The starting design is an antibody Fv modelled against a DUF6894 domain-containing protein from Nitrobacteraceae, with both chains in contact. No experimental measurements are involved: every structure and binding effect is a computational prediction.

Target: MPRYYFHILNGKMLIDDVGVEVADTEAAKLEAVKYAGNVLTSEHPTDMWKGIPWELKVTDGPSPKEGRTLLTLTLTAEINPT

Starting design: VH: QVQLQESGAEVMKPGASVKISCKATGYSFTYSDMEWVKQRPGHGLEWIGEIVPYFGSTYYNEKFKGKATFTADTSSNTAYMQLSSLTSEDSAVYYCARSLLGNAYWGQGTTLTVSS VL: DIELTQSPATLSVTPGDSVSLSCRASQSVILILHWYQQKSHESPRLLIKYADDLASGIPSRFSGSGSGTDFTLSINSVETEDFGMYFCQQSFGFTSTFGGGTKLEIK

Co-folded model of the target and the binder:
Amino acid sequence: MPRYYFHILNGKMLIDDVGVEVADTEAAKLEAVKYAGNVLTSEHPTDMWKGIPWELKVTDGPSPKEGRTLLTLTLTAEINPT
Amino acid sequence: QVQLQESGAEVMKPGASVKISCKATGYSFTYSDMEWVKQRPGHGLEWIGEIVPYFGSTYYNEKFKGKATFTADTSSNTAYMQLSSLTSEDSAVYYCARSLLGNAYWGQGTTLTVSS
Amino acid sequence: DIELTQSPATLSVTPGDSVSLSCRASQSVILILHWYQQKSHESPRLLIKYADDLASGIPSRFSGSGSGTDFTLSINSVETEDFGMYFCQQSFGFTSTFGGGTKLEIK
């Protein structure tokens, strides 16, 4: 099974150098959504309200420099004008 | 209520190894990164690195590679830092800290004294 | 590594004075810059996160400003419990660094 690495990038870089073996890209999408949801509910980042995107990147190597990026989840936030 | 409880003070001889623990309560330990910080008199605060307990993934400040090793036990919500090949320069207060959206939470600190 | 330079190293003031502490980064950290207070024999206490967000439970006399490379912590009307060390921390990118600190002391 391929091994994919799940990095969180919101200005600060949380690098996954261990990874998870998953069956394919569709399984990696599911894992990405699951991990993102758990992190966001645990961390409650406020920096995205200041215009810093919250990103989760899935790569095929143990760092963003060493692997190809396969998937990116991006969360942005804004307060709309009234 | 978030709490980070570190293990007690240690007095060690040069060349030994020590393992400092940090037990977390009151938040999702598994999905939050845990940071480790060193403080020596006259040297301020130094970031050692971090661990993400879910994957066991680690990132070290280059200065501390080979010196510090992080682990986490998600069943006991406890993070560990091992310091190897101790010298007098390792004498310091060591903090675990959780970065978080509302507040950073810090352990009470573990004083390590390395002397012959 | 991103170096943080805090100035002044020591600031001597009388209670009731208003003060500003500077933190300058060697390269842009956008707004990923935090301020801590540390009193003798205590763990650091978060004051300001992400340049200007007041942390929970921190008095409103504390405020932060700045972005990019230049950041300021302001204390409006210093109180006796405010004396101690103040550190900035950046967490942009792979590593984190702390400034050397500013000691706020009674004149």

Numbering is sequential along each chain, and binder residues are marked heavy or light. Heavy Tyr31, Tyr54 and Phe55 gather around Tyr35 on a target helix, while heavy Asp33, Glu35 and Glu50 form salt bridges with target Lys12. The light chain covers target Asp47, Lys50 and Ile52 and runs alongside the target's Gly11 to Ile15 stretch. This design is the first baseline.

The first candidate changes heavy Leu100 to Ile. Of the two, baseline and variant, neither is predicted to be the better binder. Leucine only grazes target Glu43 and isoleucine makes no lasting contact, so little seems to be at stake. The baseline stays.

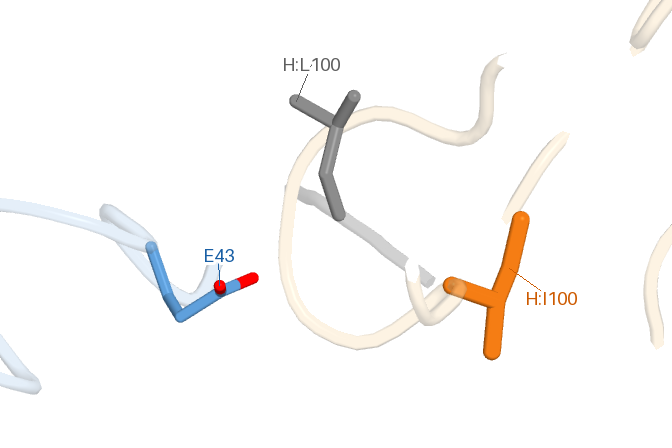
Heavy Leu100 to Ile near target Glu43, with the old side chain gray, the new one orange and the target blue. In every panel, a dashed line is a polar contact in that particular model; the text counts only contacts that most of the models share.

The substitutions heavy Arg98 to Lys and light Tyr50 to Lys together sharply reduce predicted affinity. In the baseline, the arginine hydrogen-bonds to the backbone of target Ser42, and the tyrosine rests against target Asp47 and Lys50. The variant cannot be placed reliably, leaving the responsibility of each lysine open.

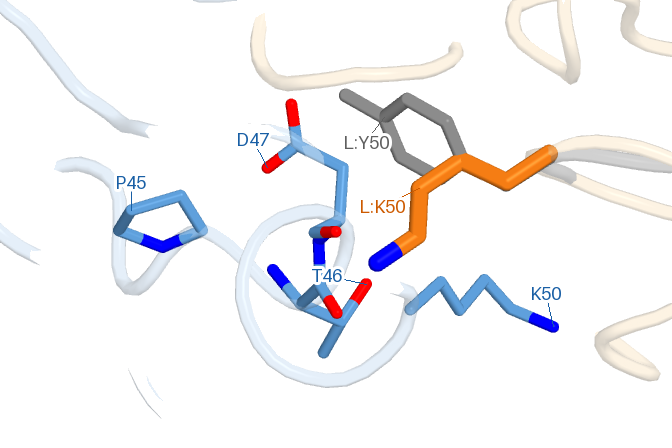
Light Tyr50 to Lys, overlaid on the baseline pose, near target Asp47 and Lys50.

With heavy Phe55 to Tyr and heavy Leu100 to Ile present, the binder's hold is expected to loosen greatly. No dependable pose emerges. The isoleucine was neutral alone, so suspicion falls on the tyrosine. Phenylalanine nestles among target Phe6, Asp16, Val20 and Tyr35, a largely nonpolar pocket that may not accommodate an added hydroxyl.

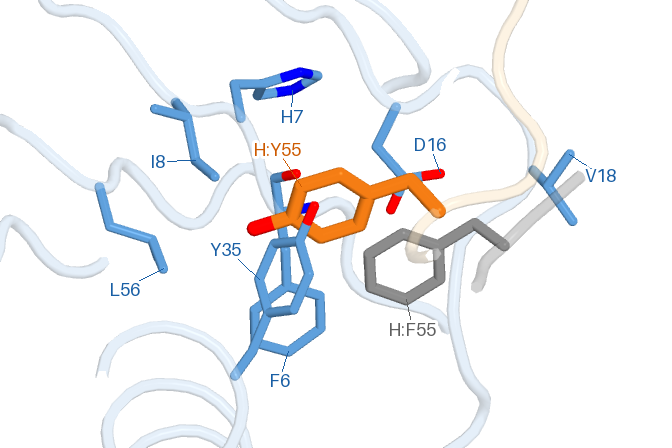
Heavy Phe55 to Tyr, overlaid on the baseline pose, among target Phe6, Asp16 and Tyr35.

Swapped into the baseline alone, heavy Phe55 to Gln severely impairs predicted binding. The variant's placement is uncertain, but a flexible, polar amide is plausibly a poor replacement for a flat hydrophobic ring between target Phe6 and Tyr35.

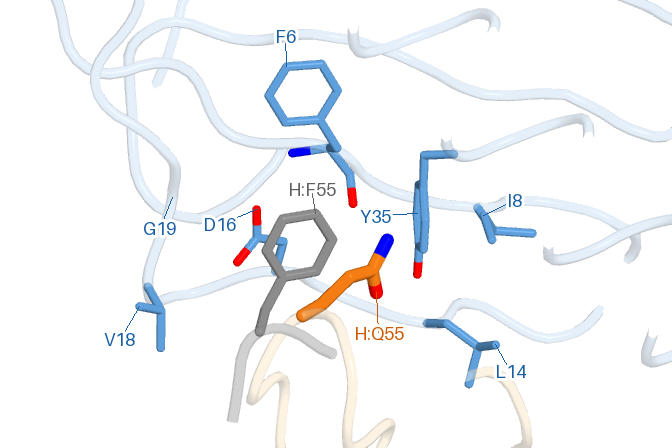
Heavy Phe55 to Gln, overlaid on the baseline pose, near target Phe6, Asp16 and Tyr35.

Between the baseline and a candidate with heavy Arg98 to His and heavy Leu101 to His, the better predicted binder is the baseline. Heavy His98 loses the bond to target Ser42 and just brushes Glu43. Heavy His101 bonds to the backbone of target Glu43 and trades leucine's contact with Pro45 for His44. Light Gly93 also loses its backbone bonds to target Gly11 and Met13, and these losses may outweigh the gains.

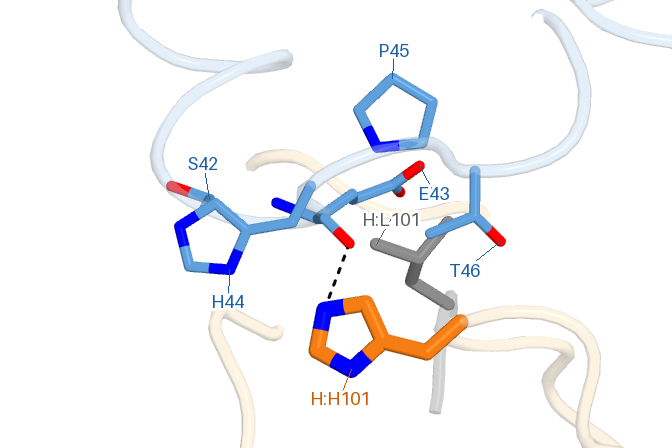
Heavy Leu101 to His beside target Glu43, His44 and Pro45.

Combining heavy Phe55 to Asn with heavy Leu100 to Asn greatly lowers computed affinity. There is no trustworthy structure to inspect. Leucine contributes little contact here, so losing the ring from the target's Phe6 pocket is the likelier cause, although the effects are not separated.

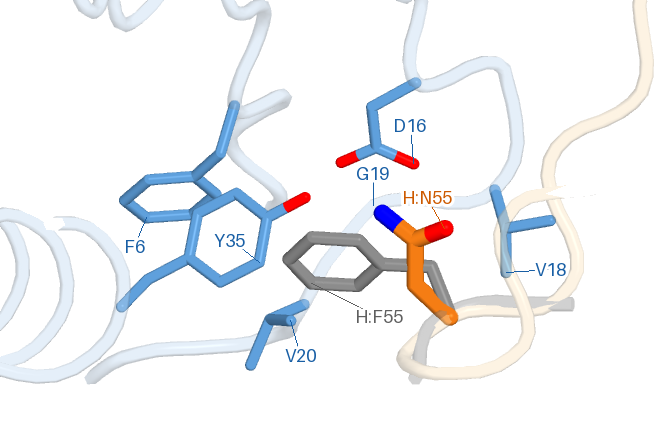
Heavy Phe55 to Asn, overlaid on the baseline pose, near target Phe6, Val20 and Tyr35.

Once light Ile32 to Ala is in place, the predicted hold loosens drastically. Isoleucine lies against target Gly11 and Ile52, and the alanine variant finds no convincing pose. Glycine has no side chain to offer, so the binder probably has to supply the bulk that fills this space.

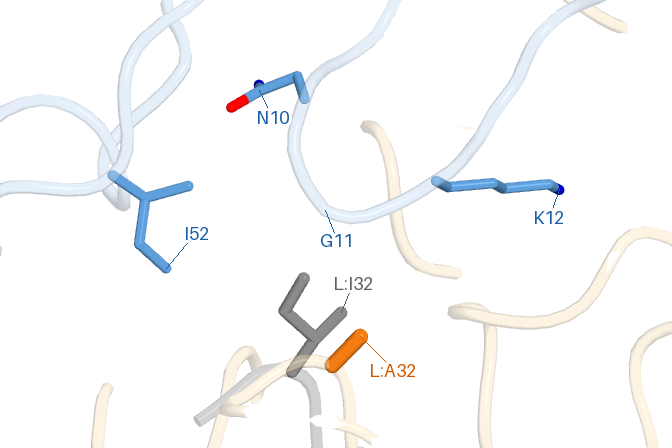
Light Ile32 to Ala near target Gly11 and Ile52.

Introduced together, light Leu31 to Ile and light Tyr50 to Ser boost predicted binding. Light Ile31 keeps leucine's contacts with target Lys50 and Ile52. Where tyrosine leaned on target Asp47 and Lys50, serine hydrogen-bonds to Asp47 and makes a backbone bond with Lys50. A small polar residue may suit this charged patch, though neither substitution is tested alone. Light Ile32 loses touch with target Ile52, and light Asp53 comes near the like charge of target Asp47. This candidate becomes the baseline.

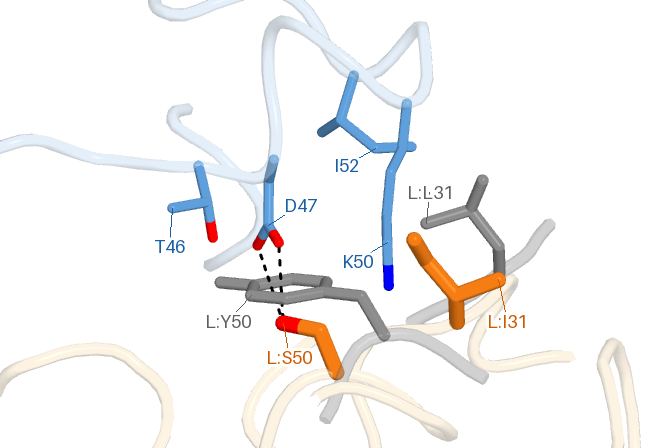
Light Tyr50 to Ser and light Leu31 to Ile beside target Asp47, Lys50 and Ile52.

Comparing the baseline with a candidate carrying heavy Tyr31 to Asn and heavy Phe55 to Val, the baseline is by far the better predicted binder. Both replaced rings touch target Tyr35, and the variant has no settled pose. Valine is hydrophobic but may be too small for the pocket, while asparagine offers less surface to the helix.

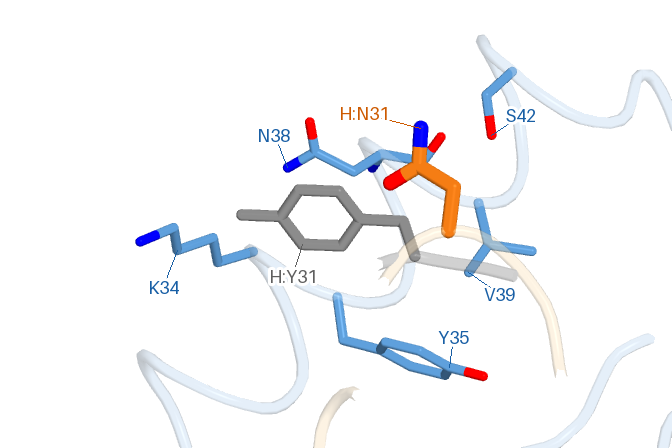
Heavy Tyr31 to Asn, overlaid on the baseline pose, near target Tyr35, Asn38 and Val39.

The substitution light Phe94 to Leu enhances predicted affinity. Both side chains lie against target Met13 and Ile15, so the contacts do not explain the gain; leucine may simply fit these aliphatic neighbours more comfortably. It is carried forward.

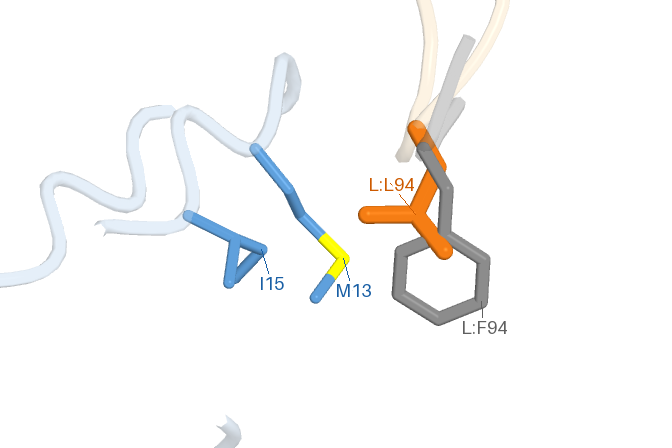
Light Phe94 to Leu against target Met13 and Ile15.

Provided heavy Asp33 to Thr and heavy Leu101 to Tyr are present, the hold is expected to tighten. Heavy Leu101 only skimmed its neighbours, whereas tyrosine sits firmly against target Asn10, Glu43 and Pro45 and hydrogen-bonds to Asn10. Threonine touches target Leu14 more lightly than aspartate did, but removes a negative charge near Glu43. Either could help. Heavy Glu35 loses its salt bridge to target Lys12, which gains bonds to the backbone of light Gly93 and Leu94. Both substitutions join the baseline.

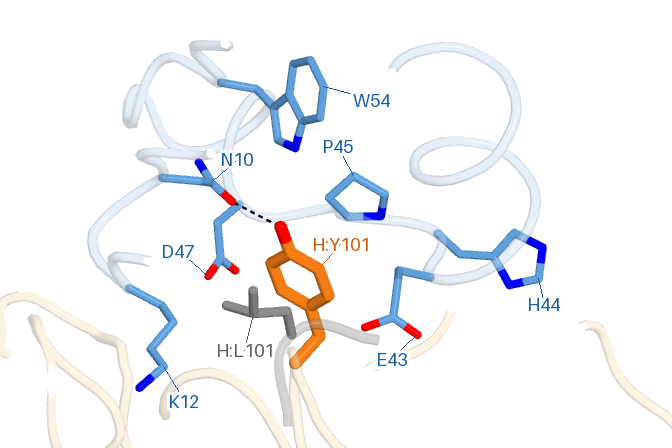
Heavy Leu101 to Tyr among target Asn10, Glu43 and Pro45.

Swapped into the baseline, heavy Glu50 to Gln and heavy Tyr54 to Ser badly impair modelled binding. Glutamine reduces the remaining salt bridge with target Lys12 to a hydrogen bond. Serine loses tyrosine's bond to target Glu31 and most of its contact with Tyr35. Two anchors weaken at once, and either could account for the drop.

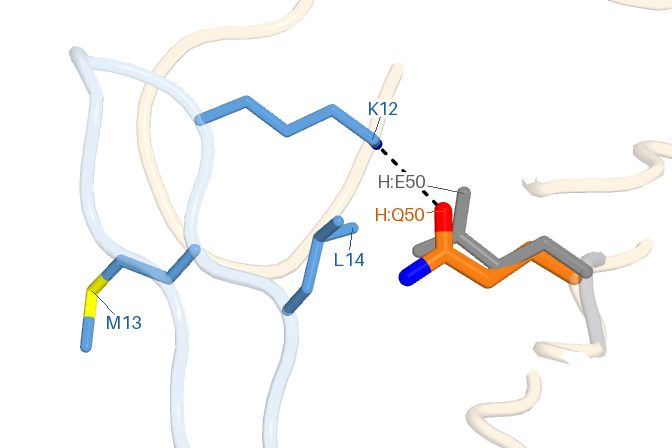
Heavy Glu50 to Gln near target Lys12, Met13 and Leu14.

Of the baseline and a candidate with heavy Tyr31 to Val and heavy Ser99 to Asn, the baseline is predicted to bind better. Valine touches target Asn38 and Val39 but gives up Tyr35, and heavy position 99 stays clear of the target with either residue. Heavy Ser32 and Arg98 also lose their bonds to target Ser42, suggesting a poorer seat on the helix.

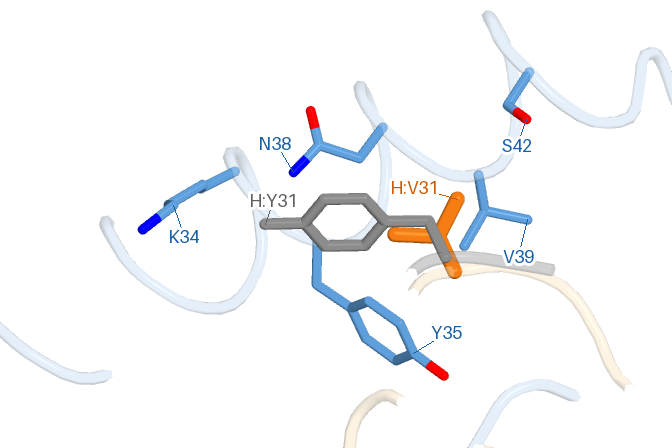
Heavy Tyr31 to Val near target Tyr35, Asn38 and Val39.

The pair heavy Phe55 to Gly and light Ile31 to Val markedly reduces predicted affinity. Glycine vacates the pocket and merely grazes target Val18, while valine keeps target Lys50 but no longer reaches Ile52. The empty pocket is probably the larger cost, consistent with the other heavy Phe55 replacements.

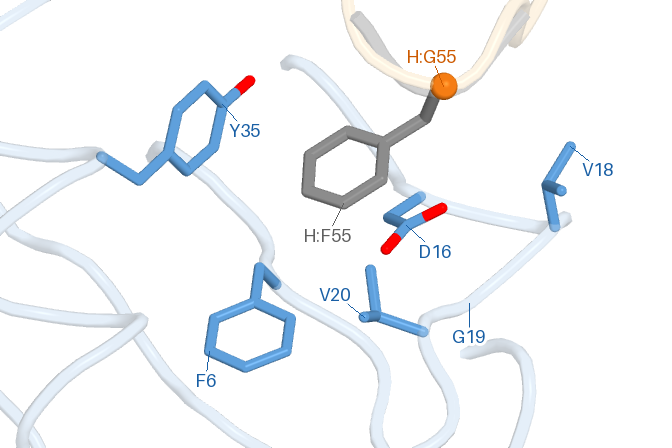
Heavy Phe55 to Gly near target Phe6, Val18, Val20 and Tyr35.

With heavy Ser28 to Tyr and heavy Ser32 to Gly, the hold is predicted to loosen greatly. Tyrosine makes fuller contact with target Ser42, but glycine forfeits hydrogen bonds to Ser42 and Glu43. Heavy Arg98 exchanges its bond to target Ser42 for a salt bridge with Glu43. The original hydrogen bonds appear to be worth more than the new contacts.

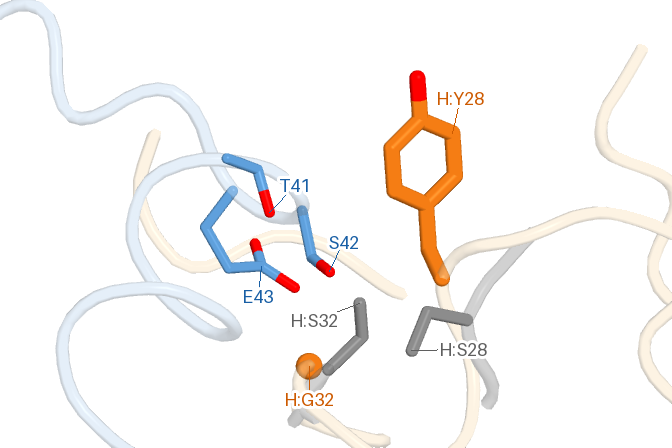
Heavy Ser32 to Gly and heavy Ser28 to Tyr beside target Ser42 and Glu43.

Placed in the baseline, heavy Tyr31 to Gly and light Ser50 to Lys strongly impair computed binding. Lysine forms a salt bridge with target Asp47 and keeps the backbone bond to target Lys50. Glycine, however, abandons target Tyr35, and heavy Ser32 loses its bond to target Ser42. The missing ring may dominate, but lysine is never tried alone and could contribute.

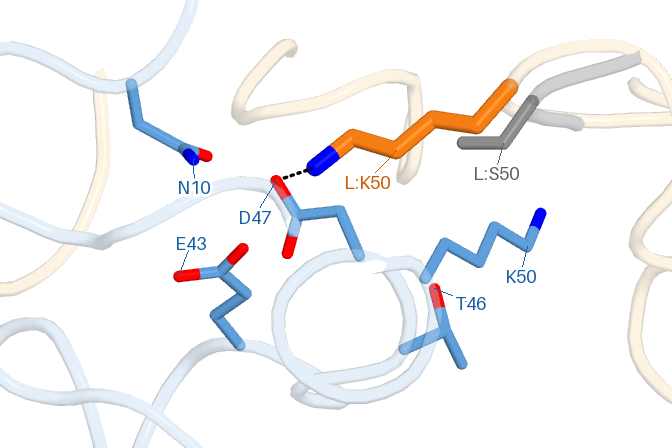
Light Ser50 to Lys near target Asp47 and Lys50.

Between the baseline and the heavy Tyr31 to His candidate, the far better predicted binder is the baseline. Histidine keeps contact with target Tyr35 and Asn38 and even adds a hydrogen bond to Asn38, so its own contacts do not explain the result. Bonds from heavy Ser32 to target Ser42 and from light Gly93 to target Lys12 disappear, hinting that the larger tyrosine helps position the whole interface.

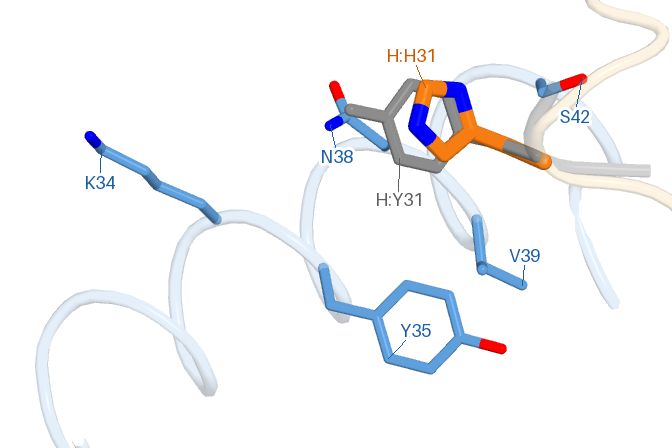
Heavy Tyr31 to His beside target Tyr35 and Asn38.

The best design overall carries heavy Asp33 to Thr, heavy Leu101 to Tyr, light Leu31 to Ile, light Tyr50 to Ser and light Phe94 to Leu. It is predicted to bind far better than the start, with a confidently modelled interface.

Final design: VH: QVQLQESGAEVMKPGASVKISCKATGYSFTYSTMEWVKQRPGHGLEWIGEIVPYFGSTYYNEKFKGKATFTADTSSNTAYMQLSSLTSEDSAVYYCARSLYGNAYWGQGTTLTVSS VL: DIELTQSPATLSVTPGDSVSLSCRASQSVIIILHWYQQKSHESPRLLIKSADDLASGIPSRFSGSGSGTDFTLSINSVETEDFGMYFCQQSFGLTSTFGGGTKLEIK

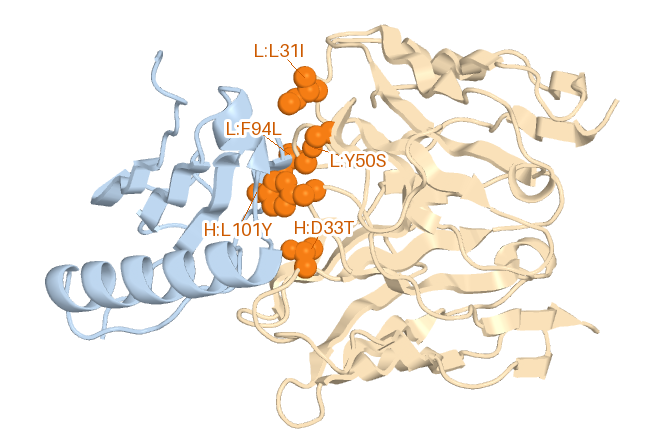
The final complex, with the target pale blue, the binder pale orange and side chains that differ from the start as orange spheres.

The predictions favor aromatic rings around target Tyr35: phenylalanine at heavy 55, filling the pocket by target Phe6 and Val20, and tyrosine at heavy 31. Light 32 needs bulk such as isoleucine against target Gly11, and light 94 prefers leucine against target Met13 and Ile15.

On evidence from paired substitutions, they also favor keeping heavy Glu50 for target Lys12, heavy Tyr54 for target Glu31 and Tyr35, and heavy Ser32 and Arg98 for target Ser42. Heavy Tyr101, reaching target Asn10, does well with neutral heavy Thr33, as does the small polar light Ser50, facing target Asp47, with light Ile31.

The changes to avoid are shrinking the hydrophobic anchors, adding polarity at heavy 55, and giving up the bonds to target Ser42 or the backbone pairing at light Gly93. A new hydrogen bond or salt bridge is not predicted to make up for those losses.